# Redesigning a nanobody against a thioester dehydrase: questions and answers

How does a small protein hold a surface that is greasy in the middle and charged around the edge? The target here is a thioester dehydrase from Shewanella, possibly one domain of it, and the binder is a nanobody. Oily side chains suit the middle of the site, while the rim asks for charge and hydrogen bonds. Structures and outcomes alike are computed, not measured: each verdict on binding reflects how favorably a structure prediction model judged the interface.

Target sequence: MIESQLPRVLERQVEEQQVRLLLALDAGLPFFQGHFPAQPVLPGVAQLDWAIRFGCDYFGYDAEVATLEVLKFQQLMLPDTKIELLLNNQPGQNKFSFSYQLGDSRFASGRVLLAKGEH
Starting nanobody: QVQLQESGGGLVQAGGSLRLSCAASGGIFEAYAMGWFRQAPGKEREFVAASLLSGVVRYYADSVRGRFTISRDNAKNTVYLEMNSLKPEDTAVYYCAALDFVGRQNRRVTEADFWGQGTQVTVSS

The two are predicted to dock like this:
Amino acid sequence: MIESQLPRVLERQVEEQQVRLLLALDAGLPFFQGHFPAQPVLPGVAQLDWAIRFGCDYFGYDAEVATLEVLKFQQLMLPDTKIELLLNNQPGQNKFSFSYQLGDSRFASGRVLLAKGEH
Amino acid sequence: QVQLQESGGGLVQAGGSLRLSCAASGGIFEAYAMGWFRQAPGKEREFVAASLLSGVVRYYADSVRGRFTISRDNAKNTVYLEMNSLKPEDTAVYYCAALDFVGRQNRRVTEADFWGQGTQVTVSS
């Protein structure tokens, strides 16, 4: 087993406090093997891991989380689809929000409070 | 089915250190967050620490932040809890736990789908 993979990024728009990524959910990602054989879906923990890693990388946080707020998993994220990941930083509060969406459809969202400030 | 087995508990003096290990089998670790909870006598079980899939994202209860370190070795399907600067109030049964968010709306990260049998940690004054 290798380290958890990040998804392919098809498009990105990066601003100081806001990032938009269009992600490809390739069916070959290890997260779809056996989770679940009858209905492959992206695990919620993978959705969280990606959002937090991208957010911390772009906004300059160490990935030690203090709190996850308003965490919602509303629709299943399926293989061979495309999903937007929106990240919005609140730098004075050591916090950023994430939202997985496509058009008007919301798939998952939350807010991440980091234990340490920006570096 | 995921099975979790803890090891590494024991008796230690205040200020000492212990390293807990949790070996998991019967499942796919890429789909689970791994973490530790503890339960002291007469108290409710409380969250201690968790690590997401990559080991990069981690979080700690305030009472252990800076003293405990969680890590995971996905090649060995094992999660670790390095406990330093131990205090008598850290005395508890420590449980390894695994959780999956898929298909569960409004799931809290402090809930778990699978539990180990627990390992006793006793910190003497």

Residues are numbered sequentially along each chain. The target's greasy patch includes Phe31, Val45, Leu48, Ile52, Val65, Leu68 and Phe73. Around it lie the acids Asp49, Asp62 and Glu64, and the basic Arg53. In the starting model, the binder's second loop (CDR2) spans both zones, while CDR1 and CDR3 cover the target's Pro43 to Val45 region. Each trial changes the incumbent, the best design so far.

Trial 1. Two CDR2 mutations come together: p.Leu52Ala and p.Arg58Gly. Leu52 packs against the target's Leu48 and Asp49. Arg58 forms a salt bridge with Asp62, pairs backbone to backbone with Ala63 and Val65, and lies against Glu64. Can the loop spare both side chains?
Result: The modelled interface deteriorates severely, and the incumbent stays. No dependable placement emerges, so there are no new contacts to read. Losing greasy bulk and a positive charge together probably hurts, but the pair can't be separated.

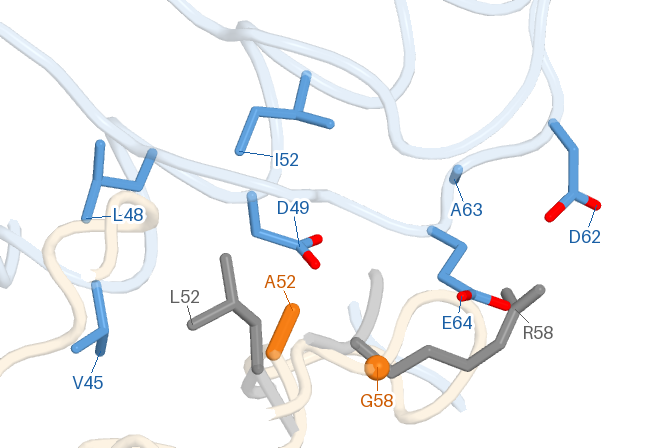
p.Leu52Ala and p.Arg58Gly laid onto the earlier pose, near Leu48, Asp49, Asp62 and Glu64; old side chains gray, new ones orange, target residues blue. Here and below, any dashes link polar atoms that lie close in one sampled model; the discussion ignores those that don't recur across predictions.

Trial 2. Next come p.Val57Leu in CDR2 and p.Asp100Asn in CDR3. Val57 packs on the target's Asp49 and Ile52, and Asp100 hydrogen-bonds to His35. Does a larger greasy residue, alongside the loss of a negative charge, suit the site?
Result: The modelled interaction becomes far weaker, so the incumbent is kept. The model again finds no reliable pose. Leucine may be too large for valine's place, though the asparagine could equally be at fault.

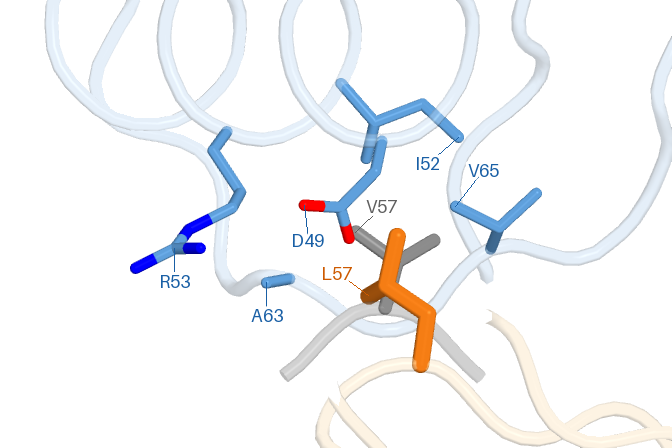
p.Val57Leu near the target's Asp49, Ile52, Arg53, Ala63 and Val65.

Trial 3. Now a single mutation, p.Leu99Ile, in CDR3. Leu99 only grazes the target's Val45. Does the shape of a greasy side chain matter at such a loose contact?
Result: The modelled interface holds level, and the incumbent remains. Ile99 grazes Val45 just as Leu99 did, which fits a swap between side chains of equal size and similar greasiness.

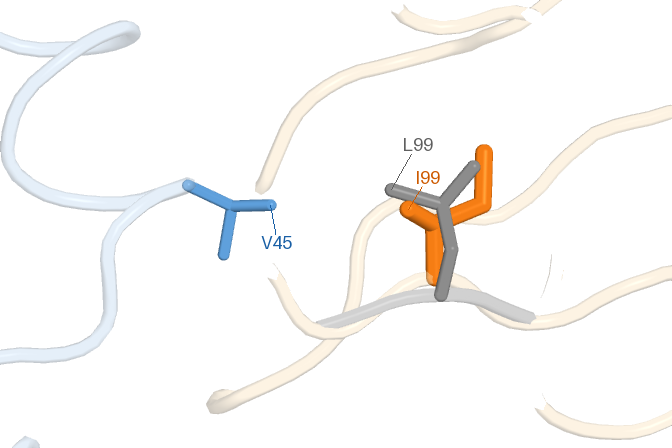
p.Leu99Ile near the target's Val45.

Trial 4. Two CDR3 mutations arrive together, p.Leu99Tyr and p.Phe101Leu. Leu99 still grazes Val45, while Phe101 packs on the target's Gly44, Val45, Leu48 and Phe73. What if the aromatic ring moves from one position to the other?
Result: The modelled interface deteriorates, and the incumbent stands. Tyr99 still only skims Val45, and Leu101 keeps Gly44 and Val45 but loses Leu48 and Phe73. Binder Leu53 gains Asp49, while Arg58 no longer packs on Glu64. The smaller Leu101 covers less surface, a possible reason, but the mutations are not isolated.

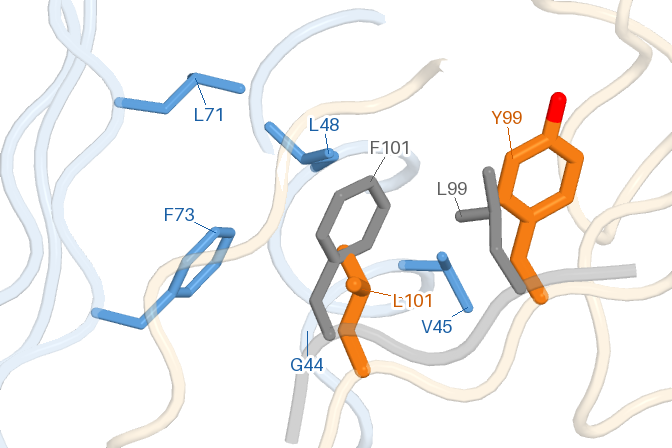
p.Leu99Tyr and p.Phe101Leu near the target's Gly44, Val45, Leu48, Leu71 and Phe73.

Trial 5. The mutation p.Phe101Gly stands alone. It removes the whole side chain that packs on the target's Gly44, Val45, Leu48 and Phe73. Is that greasy contact indispensable?
Result: The modelled interaction gets stronger, and this design becomes the incumbent. Gly101 now pairs backbone to backbone with the target's Gly44, and binder Ile28 packs on Gln33. With no side chain in the way, the loop can perhaps come closer to the target.

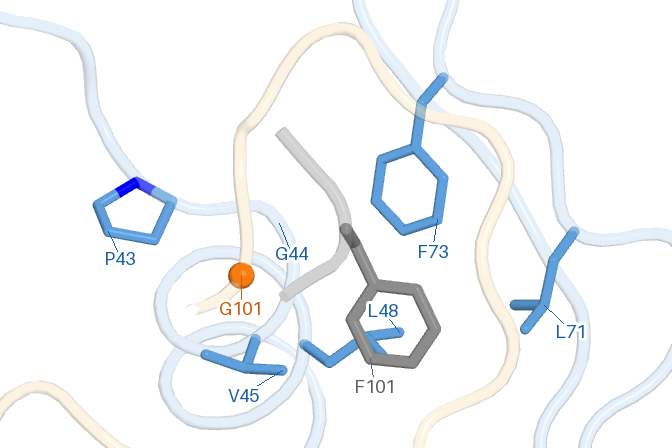
p.Phe101Gly near the target's Pro43, Gly44, Val45, Leu48 and Phe73.

Trial 6. In CDR2, p.Leu52Lys joins p.Tyr59Met. Leu52 packs on the target's Leu48 and Asp49, and Tyr59 on Val65. Could a lysine profit from the nearby acid while methionine replaces an aromatic ring?
Result: The modelled interface deteriorates drastically, leaving the incumbent in place. No trustworthy pose is available. A charged lysine suits Leu48 poorly, which may outweigh any attraction to Asp49; the share due to Met59 is unknown.

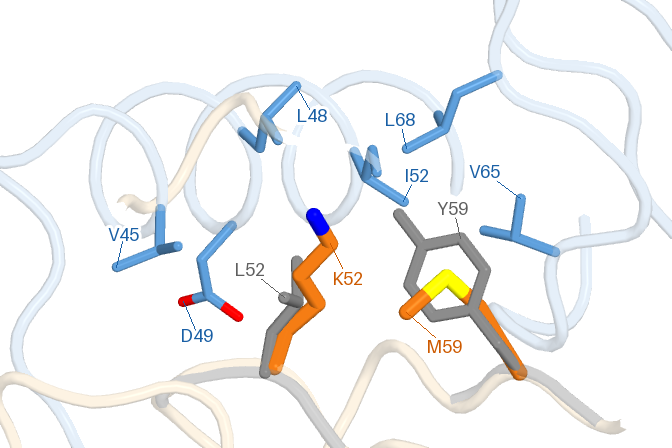
p.Leu52Lys and p.Tyr59Met laid onto the earlier pose, near the target's Leu48, Asp49, Val65 and Leu68.

Trial 7. Here p.Glu30Met in CDR1 accompanies p.Leu53Tyr in CDR2. Glu30 skims the target's Pro30 and Phe31, and Leu53 packs on Phe31, Val45 and Ala46. Do larger contacts here mean a better interface?
Result: The modelled interaction is essentially unchanged, and the incumbent stays. Met30 now packs on Pro30 and Phe31, and Tyr53 packs on Phe31 and Asp49 and hydrogen-bonds to Asp49 and Trp50. But the whole pose shifts: Ala33 loses Val45, and Gly101 loses its bond to Gly44. Gains and losses plausibly cancel.

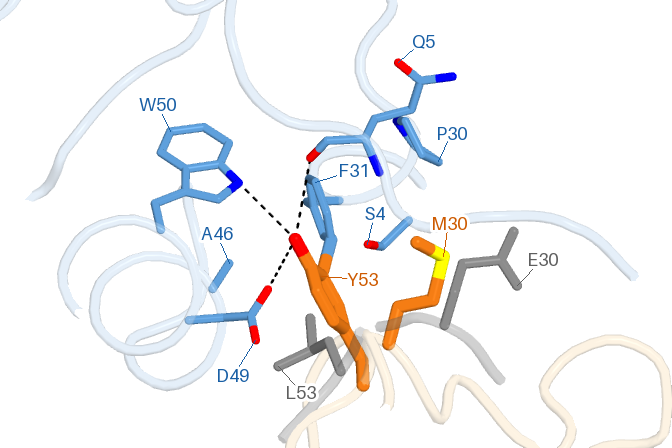
p.Glu30Met and p.Leu53Tyr near the target's Pro30, Phe31, Asp49 and Trp50.

Trial 8. At the end of CDR3, p.Val109Tyr replaces a residue that skims the target's Leu48 and Leu68. Will an aromatic ring make more of these leucines?
Result: The modelled interface is no different overall, so the incumbent holds. Tyr109 does pack on Leu68, as a larger side chain can, yet the added contact brings no predicted benefit. The contacts don't explain why.

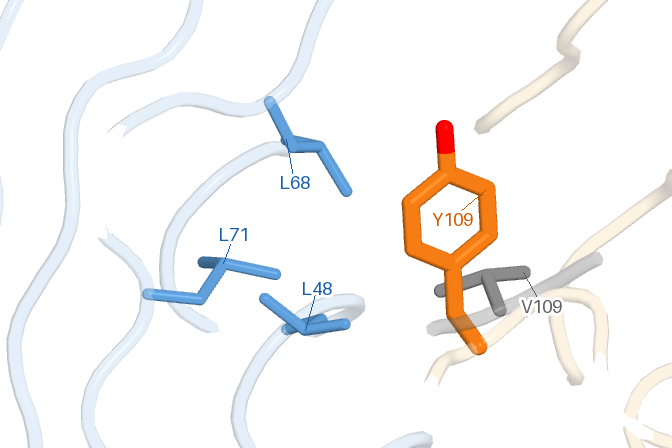
p.Val109Tyr near the target's Leu48, Leu68 and Leu71.

Trial 9. Position 57 returns with p.Val57Arg alone. In the incumbent, Val57 packs on the target's Ile52. Can a long, positively charged side chain take over?
Result: The modelled interaction weakens dramatically, and the incumbent is retained. No dependable pose remains. Arginine is much larger than valine and carries a charge, a likely mismatch beside the greasy Ile52.

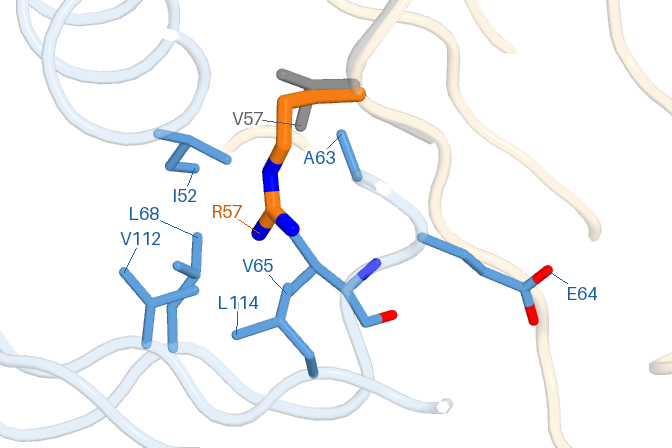
p.Val57Arg laid onto the earlier pose, near the target's Ile52, Ala63, Glu64, Val65 and Leu68.

Trial 10. In CDR1, p.Ile28Leu alters a residue that packs on the target's Gln33. Does this edge contact depend on the exact greasy side chain?
Result: The modelled interface stays about even, and the incumbent is unchanged. Leu28 merely skims Pro30 and Gly34, and the backbone pairing between Gly101 and the target's Gly44 disappears. The two side chains are alike in size and greasiness, which may be why little changes.

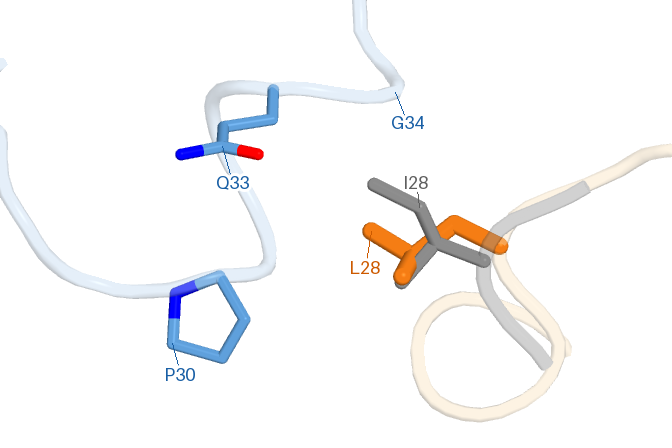
p.Ile28Leu near the target's Pro30, Gln33 and Gly34.

Trial 11. Two histidines enter, p.Arg58His and p.Asp100His. Arg58 holds Asp62 by a salt bridge, pairs through its backbone with Ala63 and Val65, and packs on Glu64; Asp100 packs on the target's His35. Can histidine serve in both places?
Result: The modelled interface deteriorates, and the incumbent stays. His58 keeps only the backbone pairing. His100 hydrogen-bonds to His35, packs on it and on Pro43, and pairs through its backbone with Gly44. Those gains don't compensate, perhaps because histidine is a weaker partner than arginine for the acids, though the pair remains unresolved.

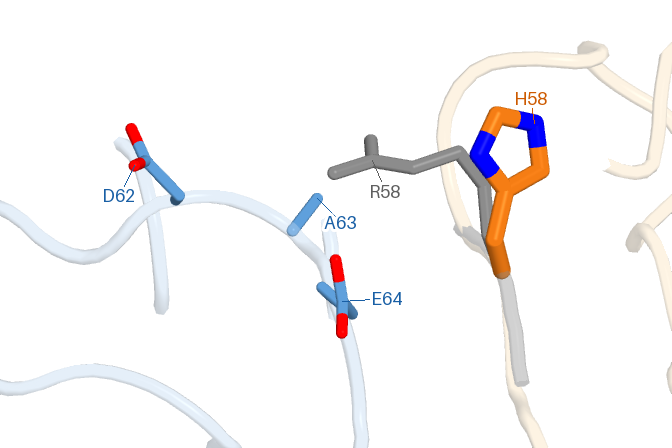
p.Arg58His near the target's Asp62, Ala63 and Glu64.

Trial 12. p.Val57Glu is tried with p.Gly103Gln in CDR3. Val57 packs on the target's Ile52, while Gly103 has no steady contact. If arginine's positive charge is one option at position 57, what of a negative one?
Result: The modelled interaction becomes much weaker, so the incumbent remains. The model offers no reliable pose. A charged glutamate is a poor match for Ile52, a plausible reason, though Gln103 may contribute.

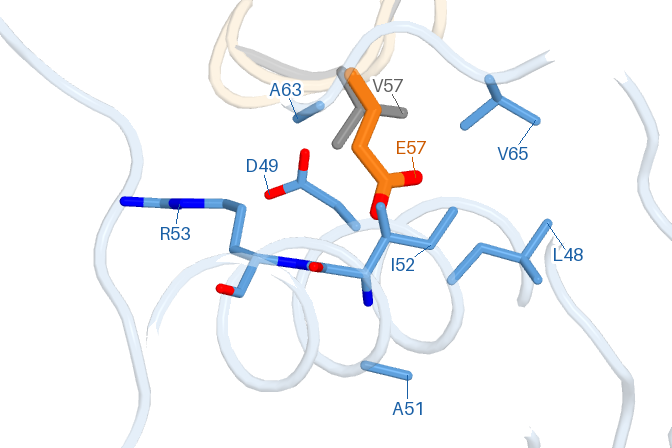
p.Val57Glu laid onto the earlier pose, near the target's Asp49, Ile52, Arg53 and Val65.

Trial 13. Two leucines shrink, through p.Leu53Pro in CDR2 and p.Leu99Gly in CDR3. Leu53 packs on the target's Phe31, Val45 and Ala46, and Leu99 now packs on Val45. How much of this bulk is needed?
Result: The modelled interface improves greatly, and the double mutant becomes the incumbent. Pro53 packs on Phe31, Val45 and Asp49, Gly99 only grazes Val45, and the backbone of binder Ser54 gains a hydrogen bond to Asp49. Smaller side chains may allow a closer fit, but neither mutation can claim the credit.

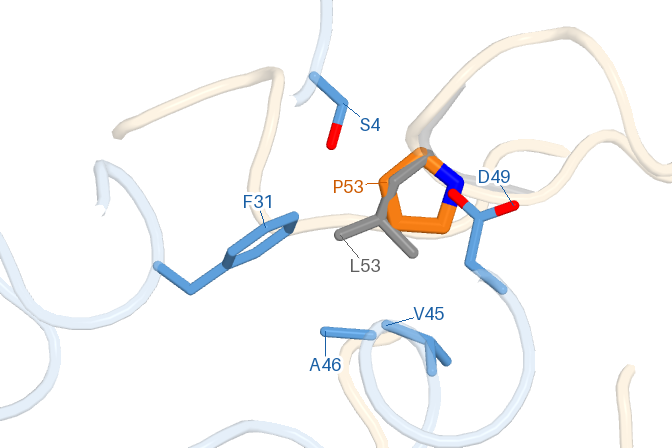
p.Leu53Pro near the target's Phe31, Val45, Ala46 and Asp49.

Trial 14. p.Ala31Val in CDR1 comes with p.Tyr59Arg in CDR2. Ala31 skims the target's Phe31, His35, Pro43 and Val45; Tyr59 packs on Val65 and Leu68. Is a little more grease in one loop worth an aromatic ring in another?
Result: The modelled interaction gets stronger, and this pair is carried forward as the incumbent. Val31 packs on Pro30 and Phe31, Arg59 keeps Val65 but not Leu68, and the side chain of Arg58 gains a hydrogen bond to the backbone of Ala63. Valine's extra greasy surface may help, but the two effects are not separated.

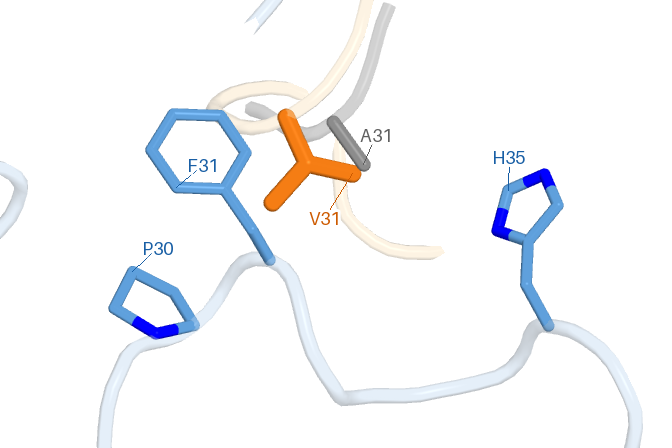
p.Ala31Val near the target's Pro30, Phe31 and His35.

Trial 15. p.Arg58Lys tests one position alone. Arg58 has its salt bridge to Asp62, its backbone pairing with Ala63 and Val65, a side-chain hydrogen bond to the backbone of Ala63, and packing on Glu64. Is positive charge enough, or must it be arginine?
Result: The modelled interface is practically unaltered, and the incumbent stays. Lys58 shows only the backbone pairing. Its positive charge, still near Asp62 and Glu64, may make up for the missing contacts.

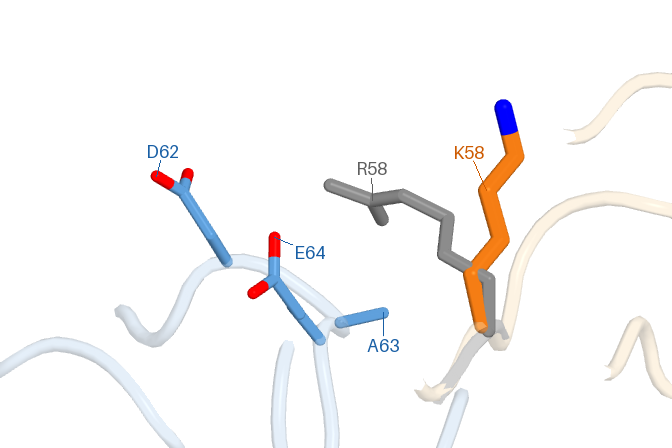
p.Arg58Lys near the target's Asp62, Ala63 and Glu64.

Trial 16. p.Val56Pro in CDR2 joins p.Gly103Val in CDR3. Val56 packs on the target's Arg53, and Gly103 just grazes Leu68. Do these modest contacts leave room for change?
Result: The modelled interface deteriorates profoundly, and the incumbent is kept. The binder shifts: Pro56 packs on the target's Glu16 and Val103 on Asp57, while Asp100 loses its side-chain hydrogen bonds to the backbone of Gly44 and Val45. Greasy residues against acids are a poor exchange, a likely factor, with the two mutations unseparated.

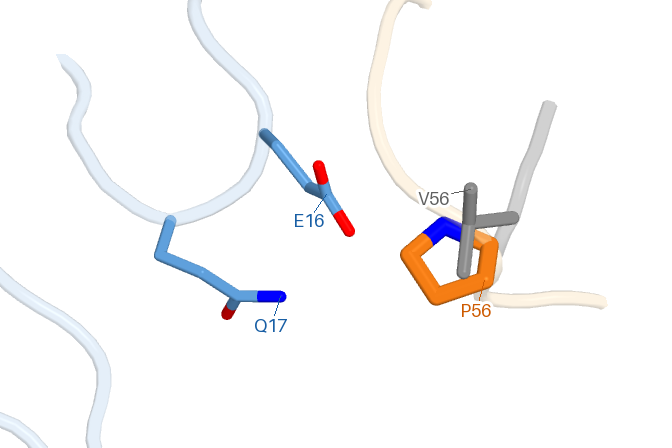
p.Val56Pro near the target's Glu16 and Gln17, with the old binder laid onto the new pose.

Trial 17. p.Tyr32Val in CDR1 accompanies p.Ser54Asp in CDR2. Tyr32 skims the target's His35. Ser54 hydrogen-bonds to Asp49 through both backbone and side chain, and packs on Arg53. Would an acid at position 54 gain from Arg53 or suffer from Asp49?
Result: The modelled interaction weakens very markedly, and the incumbent stands. No dependable pose survives. Repulsion between two negative charges, Asp54 and the target's Asp49, is a reasonable suspicion, though Val32 may share the blame.

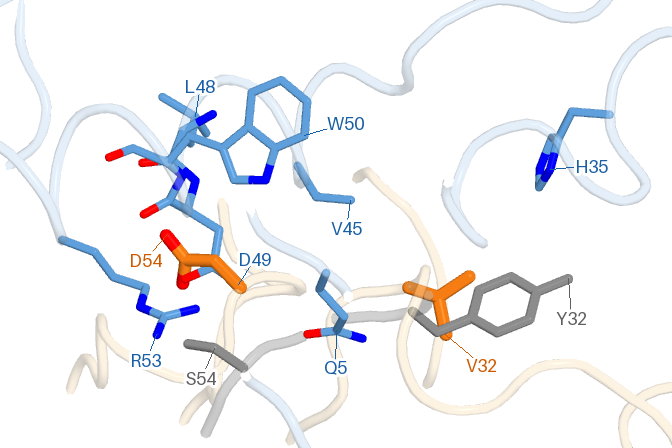
p.Tyr32Val and p.Ser54Asp laid onto the earlier pose, near the target's His35, Asp49 and Arg53.

The overall best is the design from trial 14, carrying p.Phe101Gly, p.Leu53Pro, p.Leu99Gly, p.Ala31Val and p.Tyr59Arg. Its modelled interface is far better than the starting one.

Final nanobody: QVQLQESGGGLVQAGGSLRLSCAASGGIFEVYAMGWFRQAPGKEREFVAASLPSGVVRRYADSVRGRFTISRDNAKNTVYLEMNSLKPEDTAVYYCAAGDGVGRQNRRVTEADFWGQGTQVTVSS

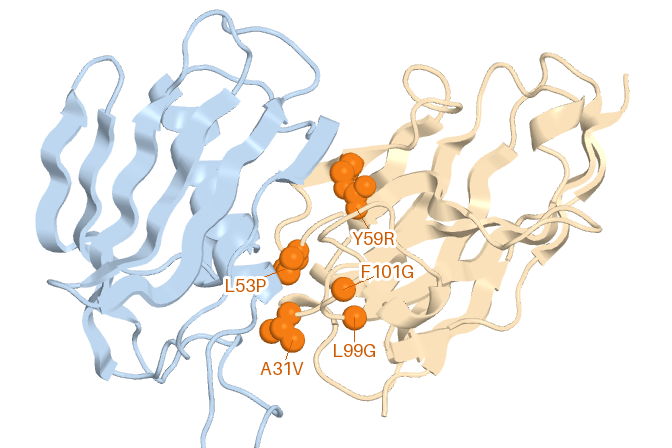
The whole final complex, target pale blue and binder pale orange, with the side chains that differ from the start as orange spheres.

What does this target want from a binder? The predictions favor a compact, greasy residue at position 57, against Ile52: leucine, arginine and glutamate all fare far worse there, and arginine does so alone. They also favor keeping Leu52 over Leu48 and Asp49, though alanine and lysine were each tested only with a partner. Position 58 wants positive charge near Asp62 and Glu64. Lysine matches arginine, while glycine and histidine appear only in losing pairs.

In CDR3, glycine at position 101 is the clearest single gain, so bulk over Val45 is not always an asset. Small residues at 53 and 99 are favored as a pair, as are Val31 and Arg59. Ser54 beside Asp49 and Asp100 near Gly44 and Val45 look worth keeping, and an added acid facing Asp49 looks risky, but those cases rest on paired mutations. Positions 28 and 109 tolerate the greasy or aromatic swaps tried. Above all, a new contact is not in itself a predicted improvement: it has to come without disturbing the rest of the interface.